Researcher: The target is a carrier domain-containing protein from Actinoallomurus: MNPVYDLVSERLVSYFGVPADLVRPEATMEDLEIDSLVLAEIAVILEDECGFRVEDAVAGATADMTLGEIAARLDRERLRAQSGKPAESDESGEWRAEPAEHAS

The starting antibody Fv, with heavy (HC) and light (LC) chains each numbered sequentially, is: VH: QVQLQQSGAELMKPGASVKISCKATGYTFTSYYMAWVKQRPGHGLEWIGEIDPENGQTNYNEKFKGKATFTADTSSNTAYMQLSSLTSEDSAVYYCAREDRSTYAFDYWGQGTTLTVSS VL: DIQMTQTTSSLSASLGDRVTISCRASQDIFSGLNWYQQKPDGTVKLLIYYANRLQSGVPSRFSGSGSGTDYSLTISNLEQEDIATYFCQQDLSLVGTFGGGTKLEIK

Modelled complex:
């Protein structure tokens, strides 16, 4: 599984008291008795420790989603935050200069 | 009603650059990612990458880094993809597609833009 | 990248039939799977997200199922307007990969 899965799993056991033998990628949020409050607390921990925004991934989570999918969504947000950051520019509503069109 | 209107078909020569537009209407442009997808006969659908119109952040499939460049203009609610150094391998139909931030599905697609690169 | 395989590239069925289209992932994708319909004119629509959730406005004769690596799209009571190519897509990774497509024809 991805590094975010490992982190979330460890926190579920150590901070939230979920029995370790129940924590596996196939377990649903309902199976683990994880509600929106627990998810929000995990999101705060991840934002503090990892420095990326997780609110969209958490807002889309439902009780029938597995821990594997939740962790994958969080990892996608981590990857988005780490890769391809644009250079800061003066904002005029455009992010990049236009390329020249092909001239015949 | 959500609509993504792409610019028209392009006929280009090798070595040129082209810019394809995708104008969004019917929703808050900055609330969704905009993805770009390539379709060639026999090669299926390929994710090229995405732009977050809220902050301009881009992510590219490694295969398309250096080929594709995304921009977005929040004043006109339009996303753009530039393809550079065109070759015959770039001949395809290109789609823009809106990505829902909470489901990650591409819930609305543009009509497609056909690019033909002829030597 | 996660590879998505649709082993049936084309499929022929009669109006009113029940059709099942298969999609296999190269690894567990934890139900992070979407289905798209591409009509002959090139129009693309989302049908199913998160393996089995029906997109708003999509007829209830479409359904999705599966878990792990094996997923299916089922079309019950096939209609003329269902002539299309159907693509699965995993959204587990940022680089969302698509299956090769299954072209559905009405005989």
């Amino acid at each position: 599984m991805n590094p975010v899965y490992d982190l979330v799993s460890e926190r579920l056991v150590s901070y939230f008291g979920v029995p370790a033998d129940l924590v596996r990628p196939e377990a649903t949020m309902e199976d683990l008795e994880i509600d929106s409050l627990v998810l929000a607390e995990i999101a705060v921990i991840l934002e503090d420790e990892c420095g990326f925004r997780v609110e969209d991934a958490v807002a889309g989570a439902t009780a029938d989603m597995t821990l594997g999918e939740i962790a994958a969504r969080l990892d996608r947000e981590r990857l988005r935050a780490q890769s391809g950051k644009p250079a800061e520019s003066d904002e005029s509503g455009e992010w990049r200069a236009e390329p020249a069109e092909h001239a015949s | 009603q959500v609509q993504l209107q792409q610019s028209g078909a392009e006929l280009m020569k090798p070595g040129a650059s082209v810019k394809i537009s995708c104008k969004a209407t019917g929703y808050t442009f900055t609330s969704y990612y905009m993805a770009w997808v390539k379709q060639r006969p026999g090669h299926g659908l390929e994710w090229i990458g995405e732009i977050d119109p809220e902050n301009g952040q881009t992510n590219y499939n490694e295969k398309f880094k250096g080929k594709a460049t995304f921009t977005a203009d929040t004043s006109s609610n339009t996303a753009y993809m530039q393809l550079s150094s065109l070759t015959s391998e770039d001949s395809a139909v290109y789609y823009c597609a809106r990505e829902d931030r909470s489901t990650y599905a591409f819930d609305y697609w543009g009509q497609g833009t056909t690019l033909t690169v002829s030597s | 990248d996660i590879q998505m395989t649709q082993t049936t590239s084309s499929l022929s069925a009669s109006l009113g039939d029940r059709v099942t289209i298969s999609c296999r992932a190269s690894q567990d994708i934890f139900s992070g799977l979407n289905w798209y319909q591409q009509k002959p004119d090139g129009t693309v629509k989302l049908l199913i997200y998160y393996a089995n959730r029906l997109q708003s406005g999509v007829p209830s004769r479409f359904s999705g199922s599966g878990s792990g690596t094996d997923y299916s799209l089922t079309i019950s009571n096939l209609e003329q307007e269902d002539i299309a190519t159907y693509f699965c897509q995993q959204d587990l990774s940022l680089v969302g990969t698509f299956g090769g497509g299954t072209k559905l024809e009405i005989k």

Modeller: Every structure and binding outcome here is computed rather than measured.

Researcher: The first step pairs HC N55K with HC T58V. In CDR-H2, N55 grazes target W95, and T58 grazes target S83 and G84. What happens?

Modeller: The pair is predicted to boost binding and becomes the incumbent. The pose shifts, HC V58 packs against target K85 and A87, and backbone hydrogen bonds join HC V58 to K85 and HC G56 to A87. That pairing may outweigh placing HC K55 near the positive target R53, though neither swap is isolated.

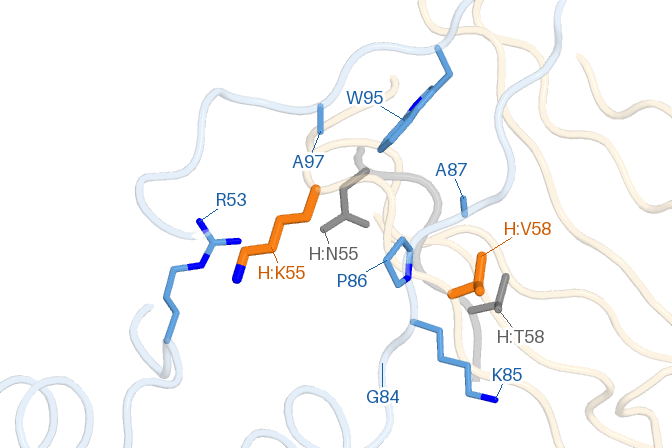
HC N55K and T58V, with old side chains gray, new ones orange, and target residues including R53, K85 and A87 blue. Here and below, any dashes link polar atoms that lie close in one sampled model; the text follows the consensus of the predictions, so the two can differ.

Researcher: HC Q57 brushes the target loop from G84 to A87. What about Q57L?

Modeller: Predicted affinity holds level, so the incumbent stays. Leucine rests against target K85, apparently adding little.

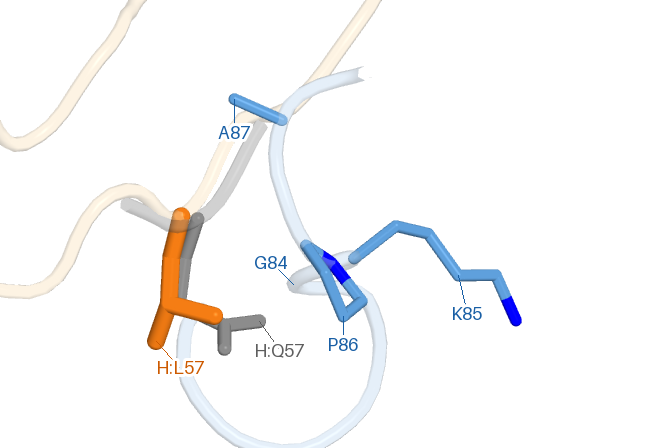
HC Q57L beside target G84, K85, P86 and A87.

Researcher: Next come HC E54G and LC R53K. The glutamate sits near target E98, while the arginine hydrogen-bonds to target T62 and salt-bridges target D64.

Modeller: The prediction is essentially unchanged, and neither is kept. Glycine has no steady contact, and lysine loses T62 but retains the D64 bridge, which may be the more important interaction.

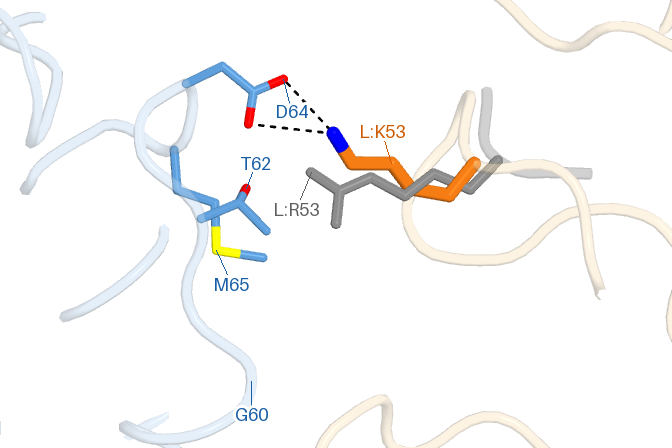
LC R53K with target T62, D64 and M65.

Researcher: And LC D91N with LC L94D? The backbone of D91 bonds to target R76, and L94 lies against target R80.

Modeller: Predicted affinity falls, so both are dropped. Asparagine adds a hydrogen bond to R76, but the new aspartate leaves R80 and only skims target L79. Lost packing or lost charge at LC 91 could be responsible.

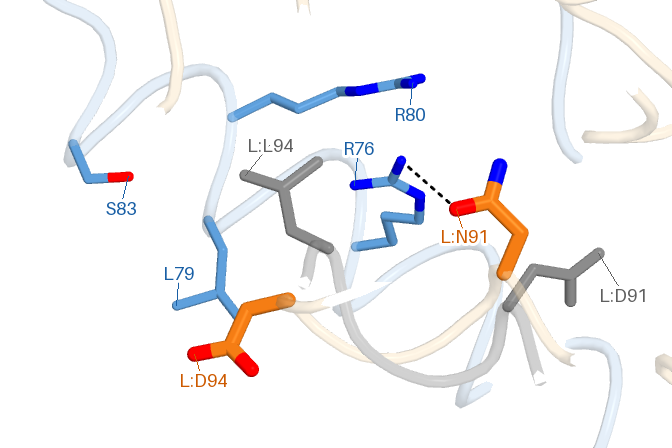
LC D91N and L94D near target R76, L79 and R80.

Researcher: What does HC Q57R make of the glutamine's light contact with that target loop?

Modeller: It ties with the incumbent in the prediction and is set aside. Arginine bonds to the backbone of target G84 and packs against G84 and K85. With leucine also neutral, this position seems tolerant.

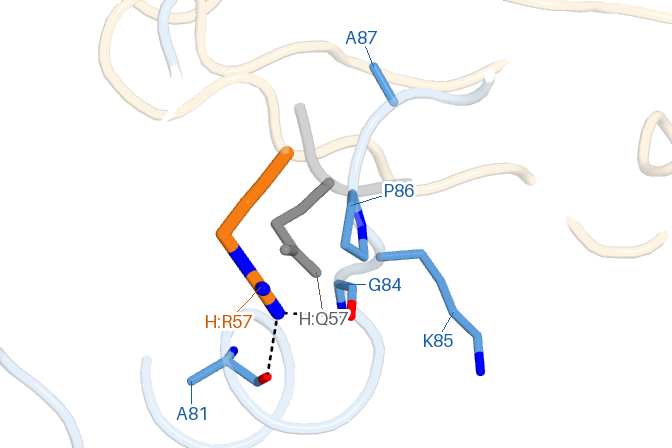
HC Q57R alongside target G84, K85 and P86.

Researcher: LC S31 hydrogen-bonds to target E69, and LC R53 holds target T62 and D64. How do S31D and R53Q fare together?

Modeller: They are expected to reduce affinity sharply and are discarded. Glutamine finds no steady partner, and aspartate hardly reaches E69. Removing a positive charge and adding a negative one probably suits this acidic patch poorly.

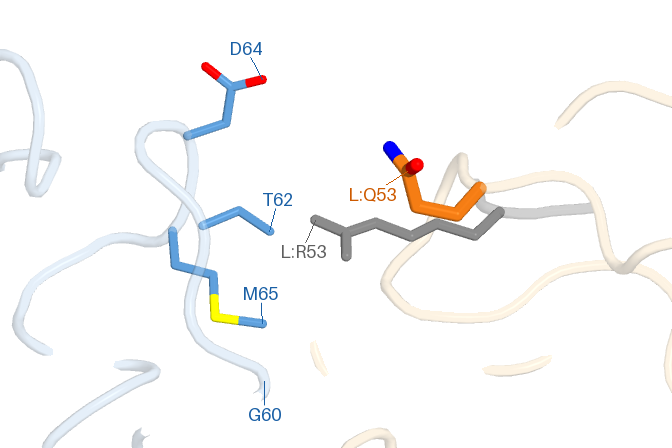
LC R53Q with target T62, D64 and M65.

Researcher: Then HC Y33E with LC R53L? The tyrosine leans on target R80, and the arginine has those same T62 and D64 contacts.

Modeller: This comes out far behind the incumbent in the prediction. Glutamate gains a salt bridge to R80, but leucine makes no lasting contact. The missing D64 bridge is again a suspect, although the glutamate may contribute.

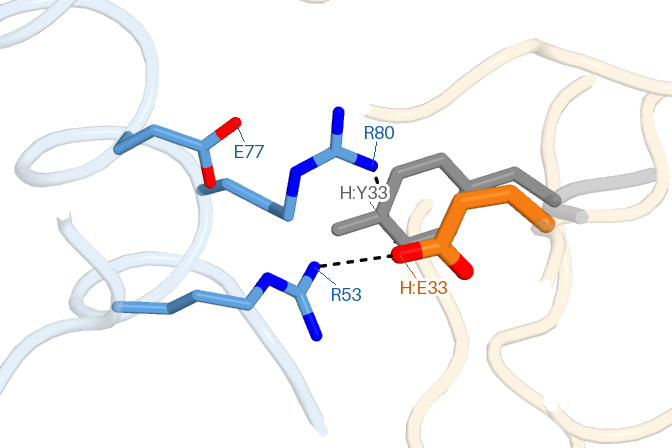
HC Y33E near target R53, E77 and R80.

Researcher: In CDR-H3, HC R101 packs against target D56. What does R101E do?

Modeller: It is predicted to diminish binding, so arginine stays. Glutamate puts a negative charge beside D56, the pose moves, and the backbone bonds to target K85 and A87 disappear. Repulsion plausibly unsettles the wider interface.

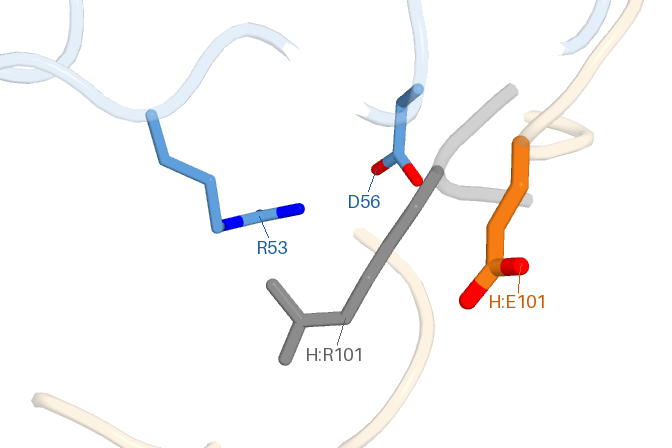
HC R101E beside target R53 and D56.

Researcher: Now HC K55D with LC R53Q. The lysine is near the target's own R53, and the LC arginine engages target T62 and D64.

Modeller: Predicted affinity falls, and the incumbent stands. Aspartate removes the like-charge pairing but only grazes target W95, while glutamine again loses both contacts. Any relief at HC 55 seems too small to compensate.

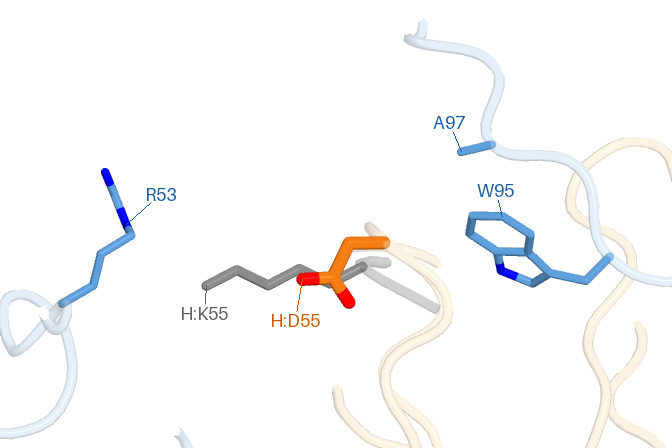
HC K55D with target R53, W95 and A97.

Researcher: What about R101K, where HC R101 meets target D56?

Modeller: Expected affinity is about the same, so arginine remains. Lysine also packs against D56, suggesting that either long, positive side chain serves.

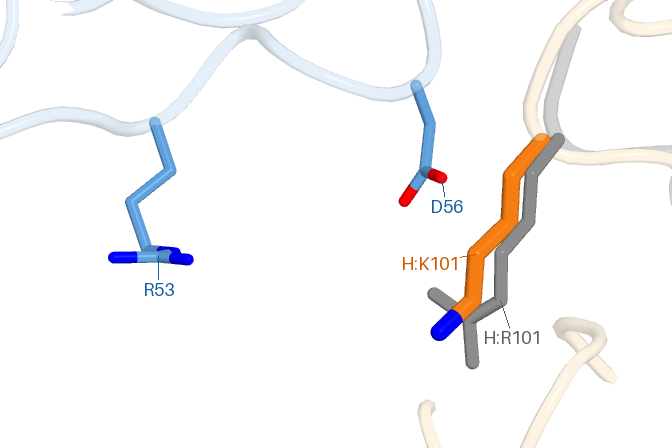
HC R101K beside target R53 and D56.

Researcher: Suppose HC R101F comes with LC Y50M. The arginine touches target D56, and the tyrosine packs against target M65 and E69, hydrogen-bonding to the latter.

Modeller: Predicted affinity falls steeply, and both are rejected. Phenylalanine still touches D56 but has no charge, and methionine keeps only M65. Either loss of a polar partner for the target's acids could matter.

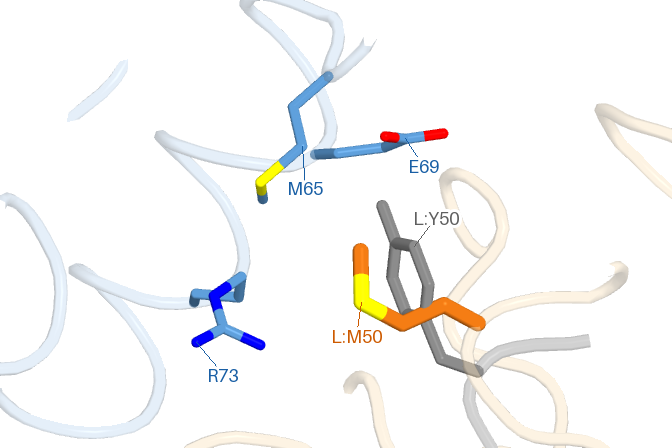
LC Y50M with target M65, E69 and R73.

Researcher: How about HC E54Q and LC L92F? The glutamate neighbours target E98, and the leucine rests on target A72.

Modeller: The pair comes out behind in the prediction and is dropped. Glutamine has no steady contact, while phenylalanine keeps A72 and reaches target M1. The pose shifts, costing contacts with target G84 and K85, so the larger ring may be displacing the antibody.

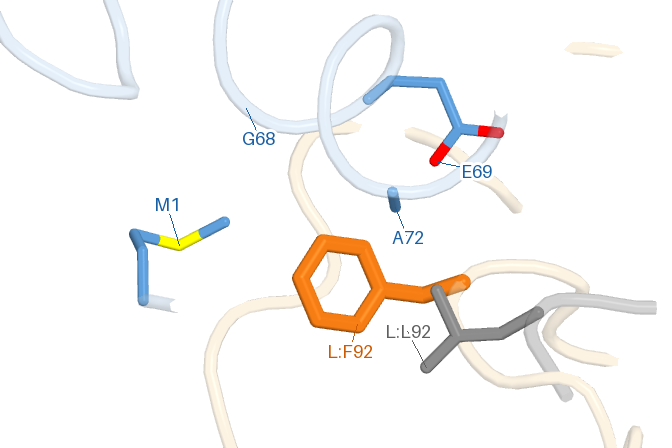
LC L92F near target M1, E69 and A72.

Researcher: LC F30 sits against target M1, E69 and A72, and LC S93 skims target R76. What follows from F30W with S93Y?

Modeller: They are expected to reduce affinity, so neither stays. Tryptophan adds contacts with target P25 and G68, and tyrosine still only skims R76. The contacts do not explain the decline.

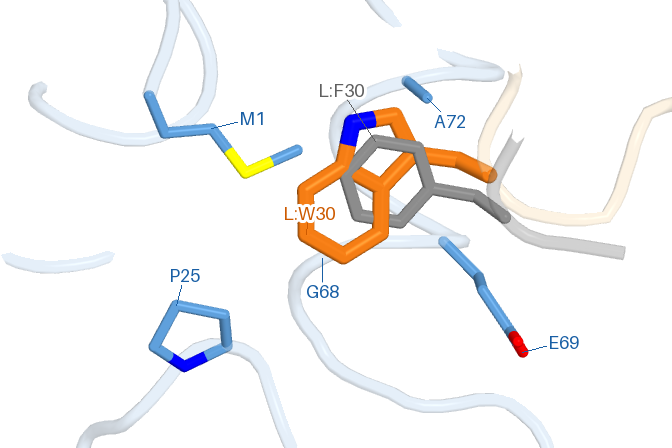
LC F30W with target M1, P25, G68, E69 and A72.

Researcher: HC S102 bonds through its backbone to target R73. What about S102R?

Modeller: Predicted binding is much the same, and serine stays. Arginine keeps that bond, which needs no particular side chain, and adds packing against target D56 and A59 without evident benefit.

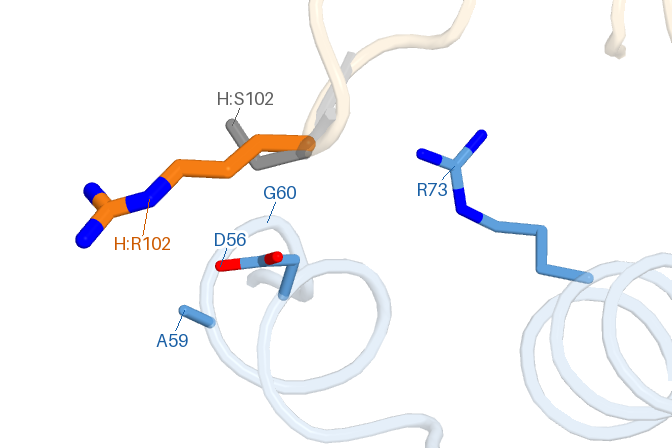
HC S102R near target D56, A59 and R73.

Researcher: HC Y104 lies against target R73, R76 and E77, hydrogen-bonding to E77 and the R73 backbone. What does Y104D do?

Modeller: Predicted affinity rises, making this the incumbent. Aspartate salt-bridges target R76 and R80 and still packs against R76. Pairing with these helix arginines probably outweighs both the lost ring and the nearby negative E77.

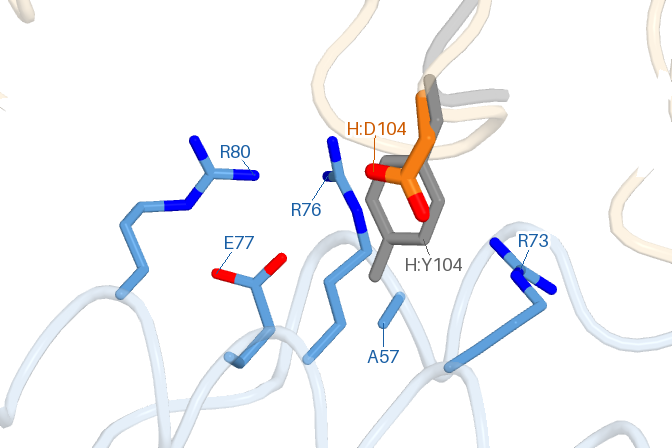
HC Y104D among target R73, R76, E77 and R80.

Researcher: Next are LC D91S and L92S, where the aspartate's backbone bonds to target R76 and the leucine touches target A72.

Modeller: Together they are predicted to diminish binding and are not kept. The backbone bond survives, but LC S92 only brushes A72 and R76, the pose shifts, and HC D104 stops packing against R76. Losing an acid near the target's arginines may be the cost, though the swaps are not separated.

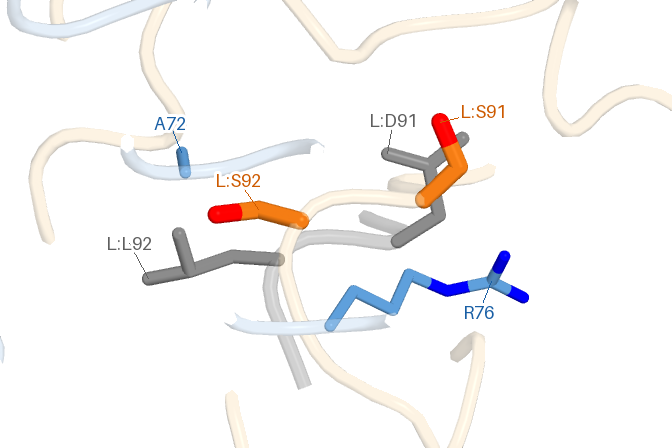
LC D91S and L92S beside target A72 and R76.

Researcher: And HC Y33R with LC Y50H? The HC tyrosine packs against and hydrogen-bonds to target R80, and the LC tyrosine covers target M65, E69 and R73.

Modeller: This pair comes out ahead in the prediction and becomes the incumbent. HC R33 and HC R101 both salt-bridge target D56, while histidine packs against and hydrogen-bonds to R73. The bridges may offset the new arginine's closeness to target R76 and R80, but neither swap can take sole credit.

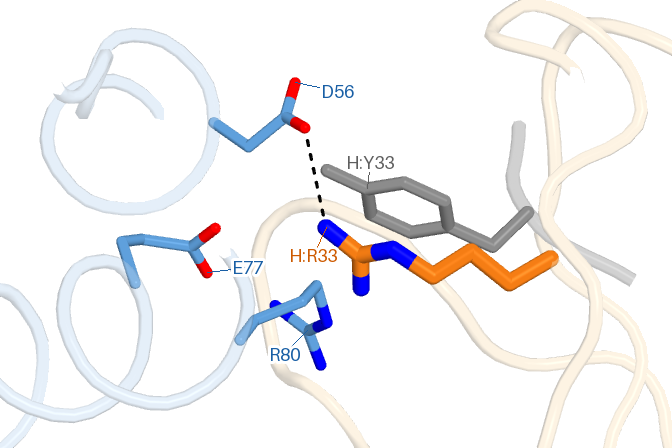
HC Y33R with target D56, E77 and R80.

Researcher: What does LC L92N do alone, given the leucine's contact with target A72?

Modeller: Predicted affinity stays level, so leucine remains. Asparagine only grazes target A72 and R76, and LC H50 trades target R73 for M65 and E69. The leucine's packing thus seems dispensable, hinting that LC D91S mattered in the double-serine step.

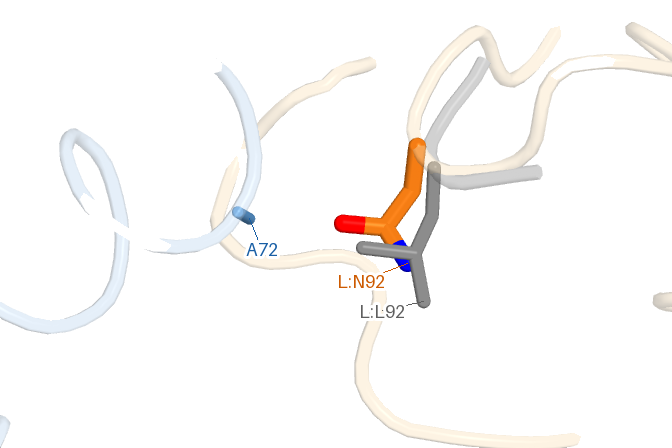
LC L92N beside target A72.

Researcher: Which design is best overall?

Modeller: The one carrying HC Y33R, N55K, T58V and Y104D with LC Y50H. It comes out far ahead of the start in the prediction, with a confidently modelled interface: VH: QVQLQQSGAELMKPGASVKISCKATGYTFTSYRMAWVKQRPGHGLEWIGEIDPEKGQVNYNEKFKGKATFTADTSSNTAYMQLSSLTSEDSAVYYCAREDRSTDAFDYWGQGTTLTVSS VL: DIQMTQTTSSLSASLGDRVTISCRASQDIFSGLNWYQQKPDGTVKLLIYHANRLQSGVPSRFSGSGSGTDYSLTISNLEQEDIATYFCQQDLSLVGTFGGGTKLEIK

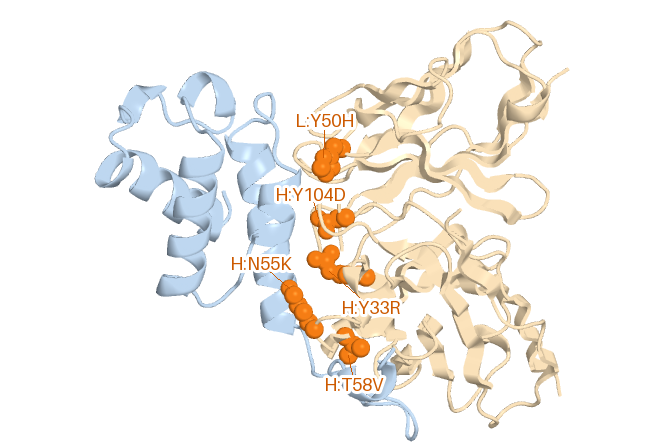
The whole final complex, with the target pale blue, the binder pale orange and side chains changed from the start as orange spheres.

Researcher: So what does this target want from a binder?

Modeller: The predictions favor charges matched patch by patch. Target R73, R76 and R80 take acids at HC 50, 99 and 104 and LC 91, with HC D104 the only gain traced to a single swap. Target D56 suits arginine or lysine at HC 101 and also pairs with HC R33. Target D64 appears to want a positive side chain at LC 53, though that evidence comes from paired swaps.

Around these charges, the favored design pairs the backbones of HC G56 and V58 with target A87 and K85. It keeps LC F30 and L94 for packing, LC S31 bonded to target E69, and a ring able to hydrogen-bond at LC 50.

The predictions disfavor an acid at HC 101, and combinations that neutralize LC 53 or 91 or enlarge LC 30 or 92. Extra contact alone, as at HC 57 and 102, brings no predicted gain.